# Mutating a minibinder against a bacterial DUF4387 protein

The target was a bacterial DUF4387 domain-containing protein: MAKLWQVTKLIRSKNSGPFELTFDIIFKERAVYEKVRDAKLINAEWFGKTYRMKPGLVAIINYDAATAIKITIPRPVISGDIDDGDVFGGQQYGPLVDLEVPA

The starting design was a helical minibinder of 91 residues: QSIAEKLEKLVEKVNEIVEFFKDDDDDDDFEELIEVVFDILEEFIEKIGGEDPEVVEKLEGLIAKLDDDNFESVEEIEEAFEEILEELERR

In silico complex, binder last:
């Protein structure tokens, strides 16, 4: 088992407009990407639990040639709100960093 | 197994990386795209080593352009890859 950050070239989050967050994950190796994809370790239920929303609101797209996964969710705090500590959405990927995955 | 098959997969991967970043008009996203493409190219060159010096030479030229910030758009990166592939198909 490994942490997600150890097996990826990129983990990031950013706004997709003021109402949505996008998470980008690019894997170093195809074999690890395929294990994560096939086991559905990154899934709507996990995001729903972690970010407190219905799983049906989580969009997940696999980019097989790129060995990459893109996830889009509604933003828990609308970008630019007075309570928003991360206006551009770039600091929301923290729970993904330590996710345990087969290596 | 052949260099040609490896190149086709490299181009396919880079094209999909470009597609992955395509919705972005943020300068930070373009710089991250450049870094990811740079890493992919270096890994590919390292894997093929001396198997095909001409491929290595052309890819090193592309890396130099990426490092020198000579690209203004994702489309230019795609075009550079297509040109390299076309040149190599003619040999």
């Amino acid at each position: 088992m490994a942490k997600l950050w150890q097996v990826t070239k990129l983990i990031r989050s950013k706004n997709s407009g003021p109402f949505e967050l996008t998470f980008d994950i690019i894997f170093k190796e195809r074999a690890v990407y395929e294990k994560v994809r096939d086991a559905k370790l990154i899934n709507a239920e996990w995001f729903g639990k972690t970010y407190r929303m219905k799983p049906g609101l989580v969009a997940i797209i696999n980019y097989d040639a790129a060995t990459a996964i893109k996830i889009t969710i509604p933003r828990p705090v609308i970008s630019g709100d007075i309570d928003d500590g991360d206006v551009f959405g770039g600091q929301q990927y923290g729970p993904l960093v330590d996710l345990e995955v087969p290596a | 197994q052949s260099i040609a098959e490896k190149l086709e997969k490299l181009v396919e991967k880079v094209n999909e990386i470009v597609e992955f970043f395509k919705d972005d008009d943020d300068d930070d996203d373009f710089e991250e795209l450049i870094e990811v493409v740079f890493d992919i190219l270096e890994e590919f060159i390292e894997k093929i080593g001396g198997e095909d010096p001409e491929v290595v030479e052309k890819l090193e030229g592309l890396i130099a352009k990426l490092d020198d910030d000579n690209f203004e758009s994702v489309e230019e990166i795609e075009e550079a890859f297509e040109e390299i592939l076309e040149e190599l198909e003619r040999r």

The site combined a helical stretch of the target (D64, A65 and A66) with neighbouring strands. These offered nonpolar surface at L10, I26, Y63 and A68, positive charges at K9, R12, K14 and K70, and a negative charge at D24. The binder's first helix covered much of the nonpolar surface, while acidic residues in the following loop and second helix paired with target K9, R12 and K14.

All structures and binding effects described here were computed, and none was measured. Each mutant was built on and compared with the best design so far, called the working design.

## E16Q

Binder E16, in the first helix, lay against target Y63, A65 and A66 and hydrogen-bonded to the backbone of D64, A65 and A66. The computed best guess was that E16Q left binding about unchanged.

Glutamine kept these contacts except the bond to target D64, and binder V36 lost touch with target I26. An amide can also accept hydrogen bonds, which may explain why the charge seemed dispensable. The mutation was not kept.

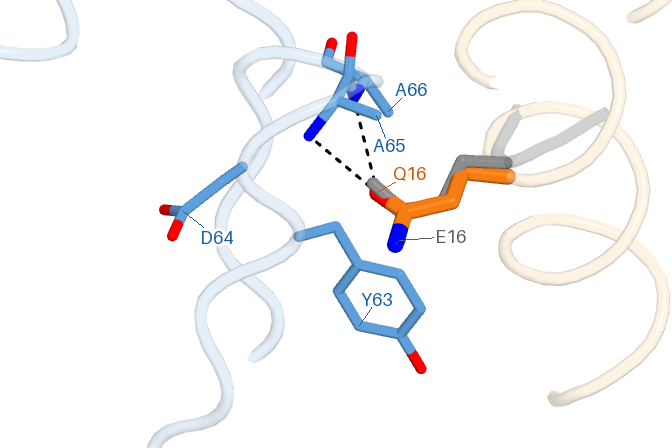
E16Q beside target Y63, D64, A65 and A66, with the old side chain gray, the new one orange and target residues blue. In every panel, a dashed line is a polar contact in that particular model; the text counts only contacts that most of the models share.

## E12L/E43F

Binder E12 rested on target A65, while E43, in the second helix, formed a salt bridge with target K9. Modelling E12L/E43F suggested far poorer binding.

The mutant could not be placed reliably on the target and was dropped. Losing the salt bridge was a plausible cause, but the effects of the two mutations could not be separated.

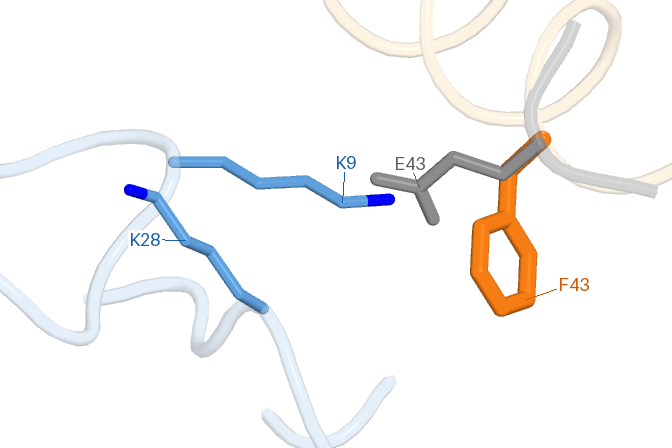
E43F with target K9 and K28.

## D26L

Binder D26, in the loop, only grazed target K14. The prediction marked D26L as probably a neutral change.

Leucine found no lasting contact, suggesting that this peripheral position had little to gain from a hydrophobic side chain. The working design stayed as it was.

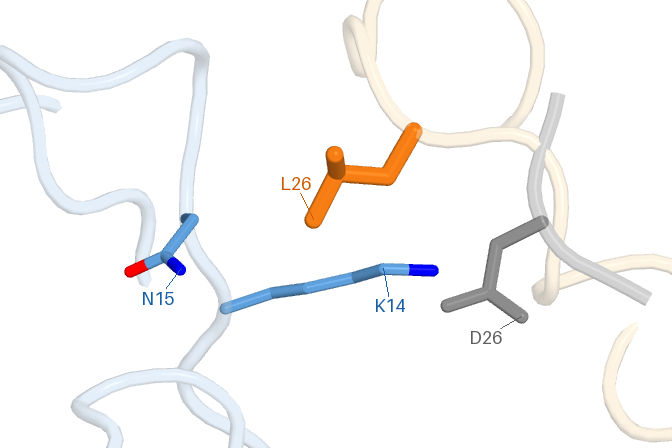
D26L near target K14 and N15, with the old binder laid onto the new pose.

## F20Y

Binder F20, in the first helix, touched target D24, I26, Y63, A68, I69 and K70, and its backbone hydrogen-bonded to K70. With F20Y applied, binding was expected to weaken.

Tyrosine gained a hydrogen bond to target D24 and contact with A66, but lost I69 and the bond to K70. Binder E16 also lost its contacts with target Y63 and D64. Accommodating the hydroxyl probably cost more than the new bond returned, and the mutant was set aside.

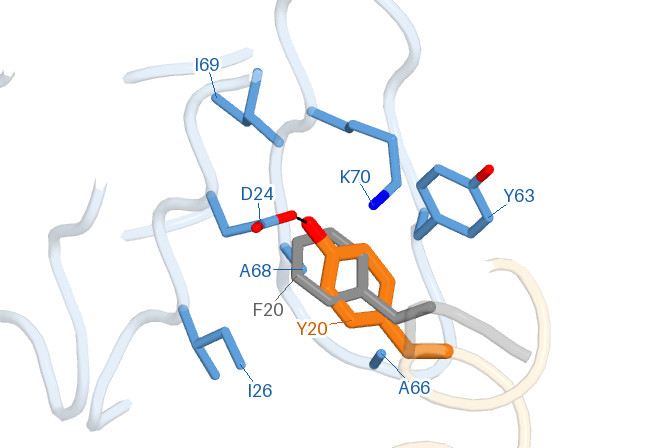
F20Y among target D24, I26, Y63, A66, A68, I69 and K70.

## I17M/F21Y

In the first helix, binder I17 sat against target I26 and A66, and F21 against target L10, R12 and I26. When the binder carried I17M/F21Y, its predicted affinity fell.

M17 kept the same partners, but Y21 retained only target I26, which binder V36 no longer reached. A hydroxyl may have suited this patch poorly, although methionine could have shared the blame. Neither mutation was kept.

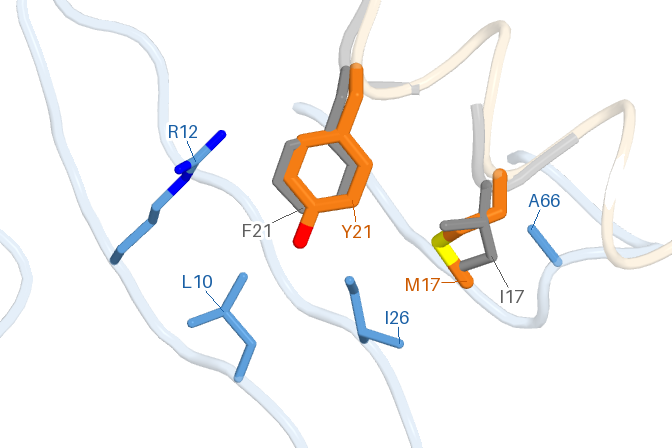
I17M/F21Y with target L10, R12, I26 and A66.

## K13P/I17V

Binder K13 lay against target A65 and A66, one helical turn from I17 and its contacts with target I26 and A66. Checked in silico, K13P/I17V looked like a downgrade.

P13 only brushed the alanines, V17 lost target I26, and binder E43 lost its salt bridge to target K9. Proline tends to disrupt helices and valine has less reach than isoleucine, so either could have contributed. Both were discarded.

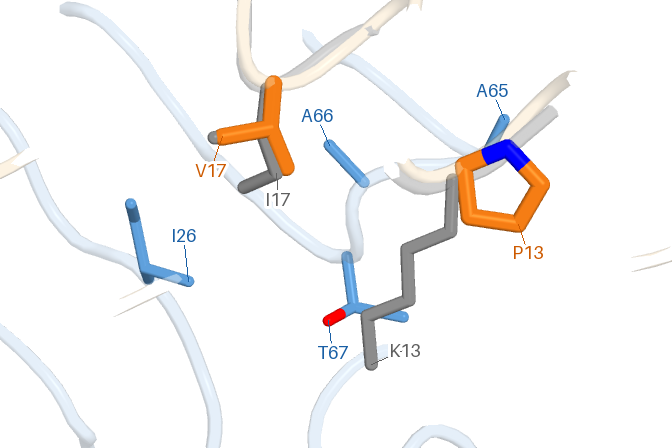
K13P/I17V with target I26, A65, A66 and T67.

## K13Q

This mutant changed only binder K13, the residue lying on target A65 and A66. The computed expectation was that K13Q strengthened binding.

Glutamine made only light contact with those alanines, so packing did not explain the gain. Removing a positive charge near a basic surface may have helped, since binder K13 had approached target K9 in some earlier mutants. K13Q entered the working design.

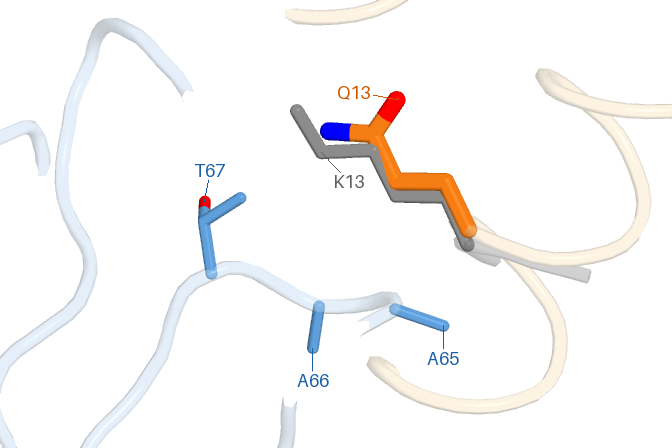
K13Q beside target A65, A66 and T67.

## F20V/D24I

Binder F20 covered the patch around target I26, Y63 and K70. The binder's loop residue D24 formed a salt bridge with target R12 and touched K14, but also sat near the target's own D24. Evaluating F20V/D24I computationally suggested better binding.

V20 kept contact with target D24 and Y63 and the backbone hydrogen bond to K70, while I24 had no stable partner. Binder D25 replaced D26 in pairing with target K14, and binder D39 gained a salt bridge to target K9. Relief of repulsion between the aspartates, or easier seating of the helix with valine, might have outweighed the lost packing. Neither mutation was tested alone, and both were carried forward.

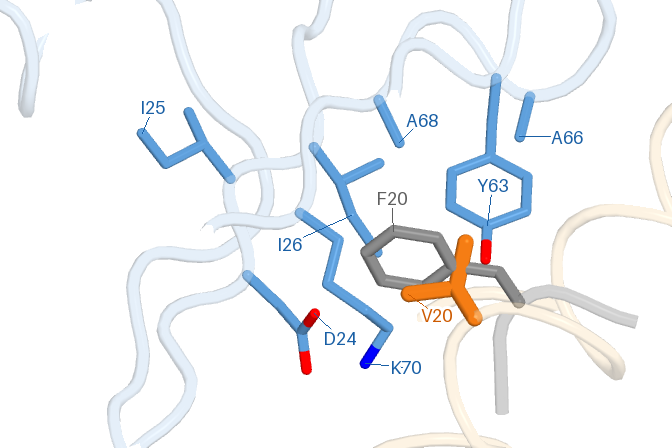
F20V among target D24, I26, Y63, A68 and K70.

## F21M

Binder F21 leaned on target L10, R12 and I26. F21M was predicted to make a probably better binder.

Methionine touched the same residues, and binder D29 lost its salt bridge to target R12, so the contacts offered no clear explanation. A flexible nonpolar chain perhaps fitted the surface better than a rigid ring. F21M joined K13Q/F20V/D24I in the working design.

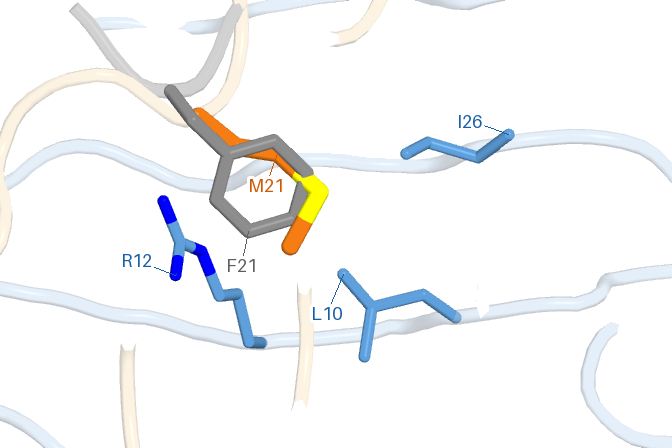
F21M against target L10, R12 and I26.

## D23L/E32D

Binder D23, in the loop, skimmed target K14, and E32, in the second helix, formed a salt bridge with target R12. With D23L/E32D applied, modelled binding stayed about the same.

The shorter D32 lost that bridge and only brushed target L10. However, L23 touched target S16 and made a backbone hydrogen bond to R12, while binder D29 regained its bridge to R12. Gains and losses may have cancelled, and the pair was not adopted.

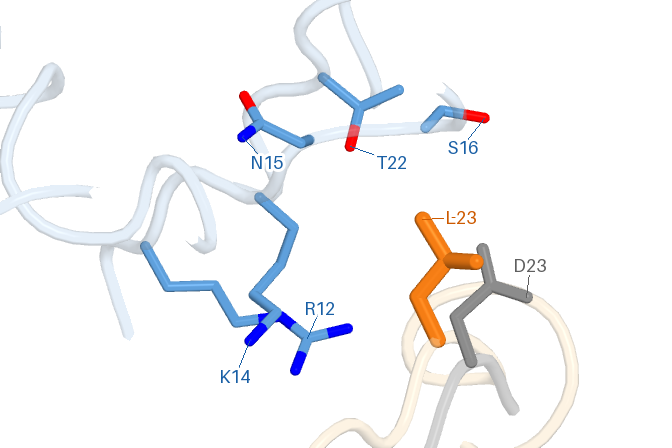
D23L with target R12, K14, N15, S16 and T22.

## D23Y/E32G

The same binder positions changed again: D23 at the edge of target K14, and E32 paired with target R12. Once the binder carried D23Y/E32G, its predicted affinity fell sharply.

No dependable complex emerged, and the mutant was dropped. Unlike aspartate, glycine removes the negative charge and strongly favors a looser backbone. That could explain the contrast with the previous mutant, though the bulky tyrosine was also a suspect.

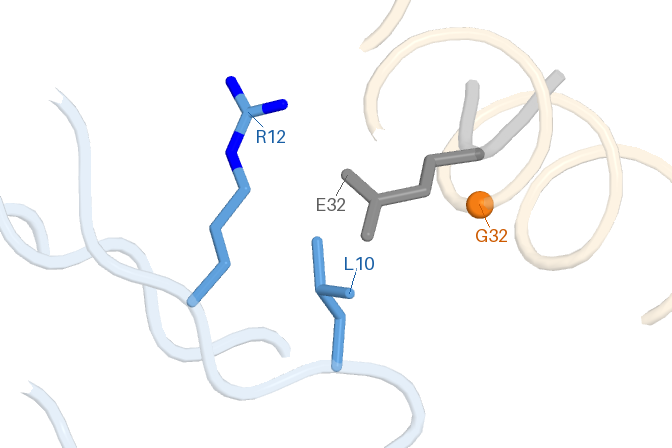
E32G near target L10 and R12, with the mutant laid onto the earlier design's pose.

## E12R/E16Q

Binder E12 by now hardly reached target A65, while E16 still touched target Y63 and bonded to the backbone of D64, A65 and A66. Checked in silico, E12R/E16Q looked like a wash.

R12 of the binder stayed marginal, and Q16 again lost the bond to target D64. Position 12 apparently lay far enough out to tolerate a charge reversal. The working design was retained.

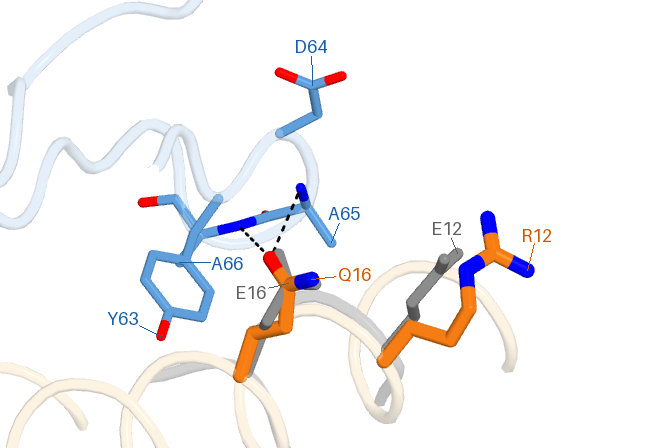
E12R/E16Q beside target Y63, D64, A65 and A66.

## V56A

Binder V56, in the third helix, had no consistent contact with the target. The computed estimate was that V56A greatly weakened binding.

The mutant had no trustworthy bound arrangement, and no direct contact accounted for the loss. Valine may have supported the packing between the binder's helices, which in turn positions the interface. V56 was kept.

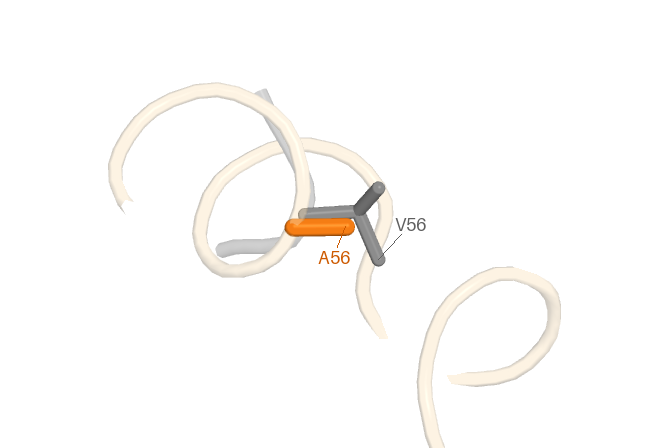
V56A laid onto the earlier design's pose, with no target residue close enough to draw.

## Q13L/I40Y

Binder Q13 rested on target A65, and I40, in the second helix, on target K9. Modelling Q13L/I40Y pointed to much poorer binding.

The position of the binder became uncertain, leaving no new contacts to interpret. Tyrosine may have crowded target K9, or leucine may have suited position 13 less well than a polar residue. The pair was rejected.

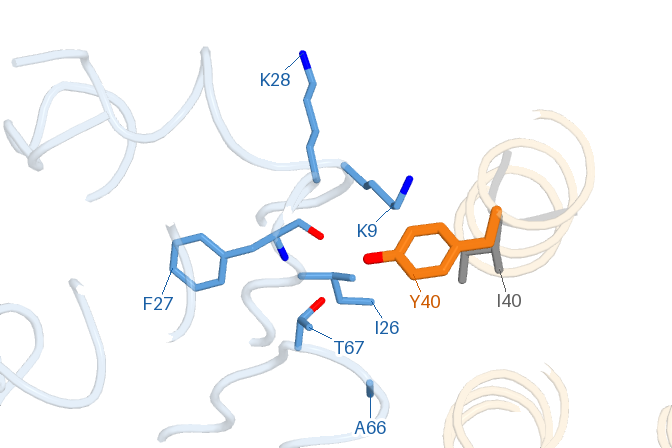
I40Y near target K9, I26, F27 and K28, with the mutant laid onto the earlier design's pose.

## I17K

Binder I17 nestled against target I26 and A66. The prediction flagged I17K as probably a far worse binder.

No reliable binding mode was found. Lysine would have brought a charge onto nonpolar surface at the heart of a basic site, probably shedding water with nothing to compensate. Isoleucine stayed.

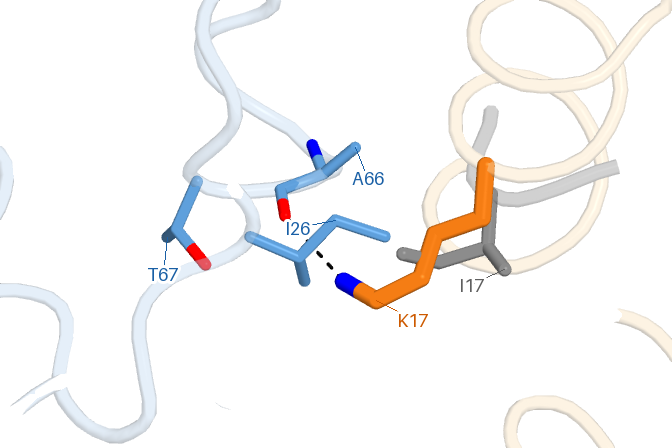
I17K with target I26, A66 and T67.

## Q13Y

Binder Q13, in contact with target A65, was mutated alone. With Q13Y applied, binding was expected to weaken greatly.

The model could not settle on a complex. An aromatic ring may have been too bulky beside the target's helical stretch, and the mutation was not kept.

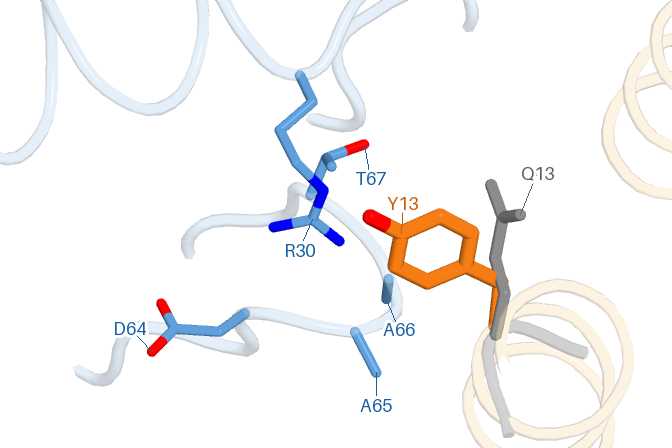
Q13Y near target R30, D64, A65, A66 and T67, with the mutant laid onto the earlier design's pose.

## The final design

The best design overall carried K13Q/F20V/F21M/D24I: QSIAEKLEKLVEQVNEIVEVMKDIDDDDDFEELIEVVFDILEEFIEKIGGEDPEVVEKLEGLIAKLDDDNFESVEEIEEAFEEILEELERR

It was predicted to bind far better than the starting design, and its interface was modelled with confidence.

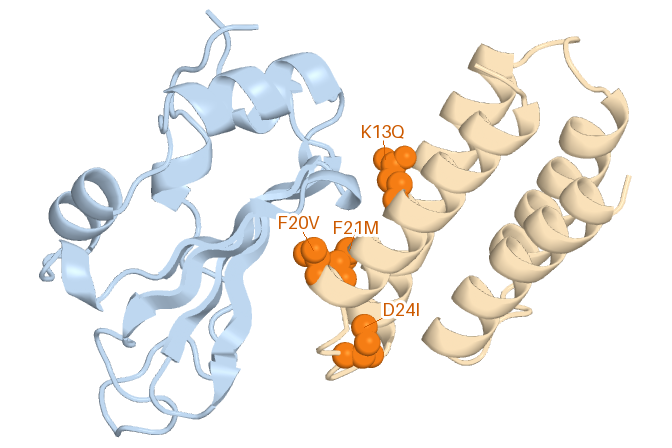
The final complex, with the target pale blue, the binder pale orange and the side chains changed by K13Q/F20V/F21M/D24I as orange spheres.

## What this target wants from a binder

The predictions favored a nonpolar centre of moderately sized side chains. Binder I17 met target I26 and A66, V20 met target D24 and Y63, and M21 met target L10, R12 and I26, with binder V36 also covering I26. Beside this centre, binder position 16 suited a hydrogen-bond acceptor facing the target backbone, either glutamate or glutamine. Glutamine was the best residue tried at binder position 13.

Around the centre, the favored design matched the target's positive charges with acids: binder D25 and D29 with K14, E32 with R12, and D39 and E43 with K9, against which binder I40 also rested. Not every acid was needed, since the improvement that included D24I removed one lying near the target's D24.

The predictions argued against lysine at binder position 17, tyrosine at 13 or 20, and alanine at 56, even though that position lay away from the interface. Proline or glycine in the contacting helices, tyrosine at 21, 23 or 40, and phenylalanine at 43 also looked risky, though each was tested only alongside another mutation.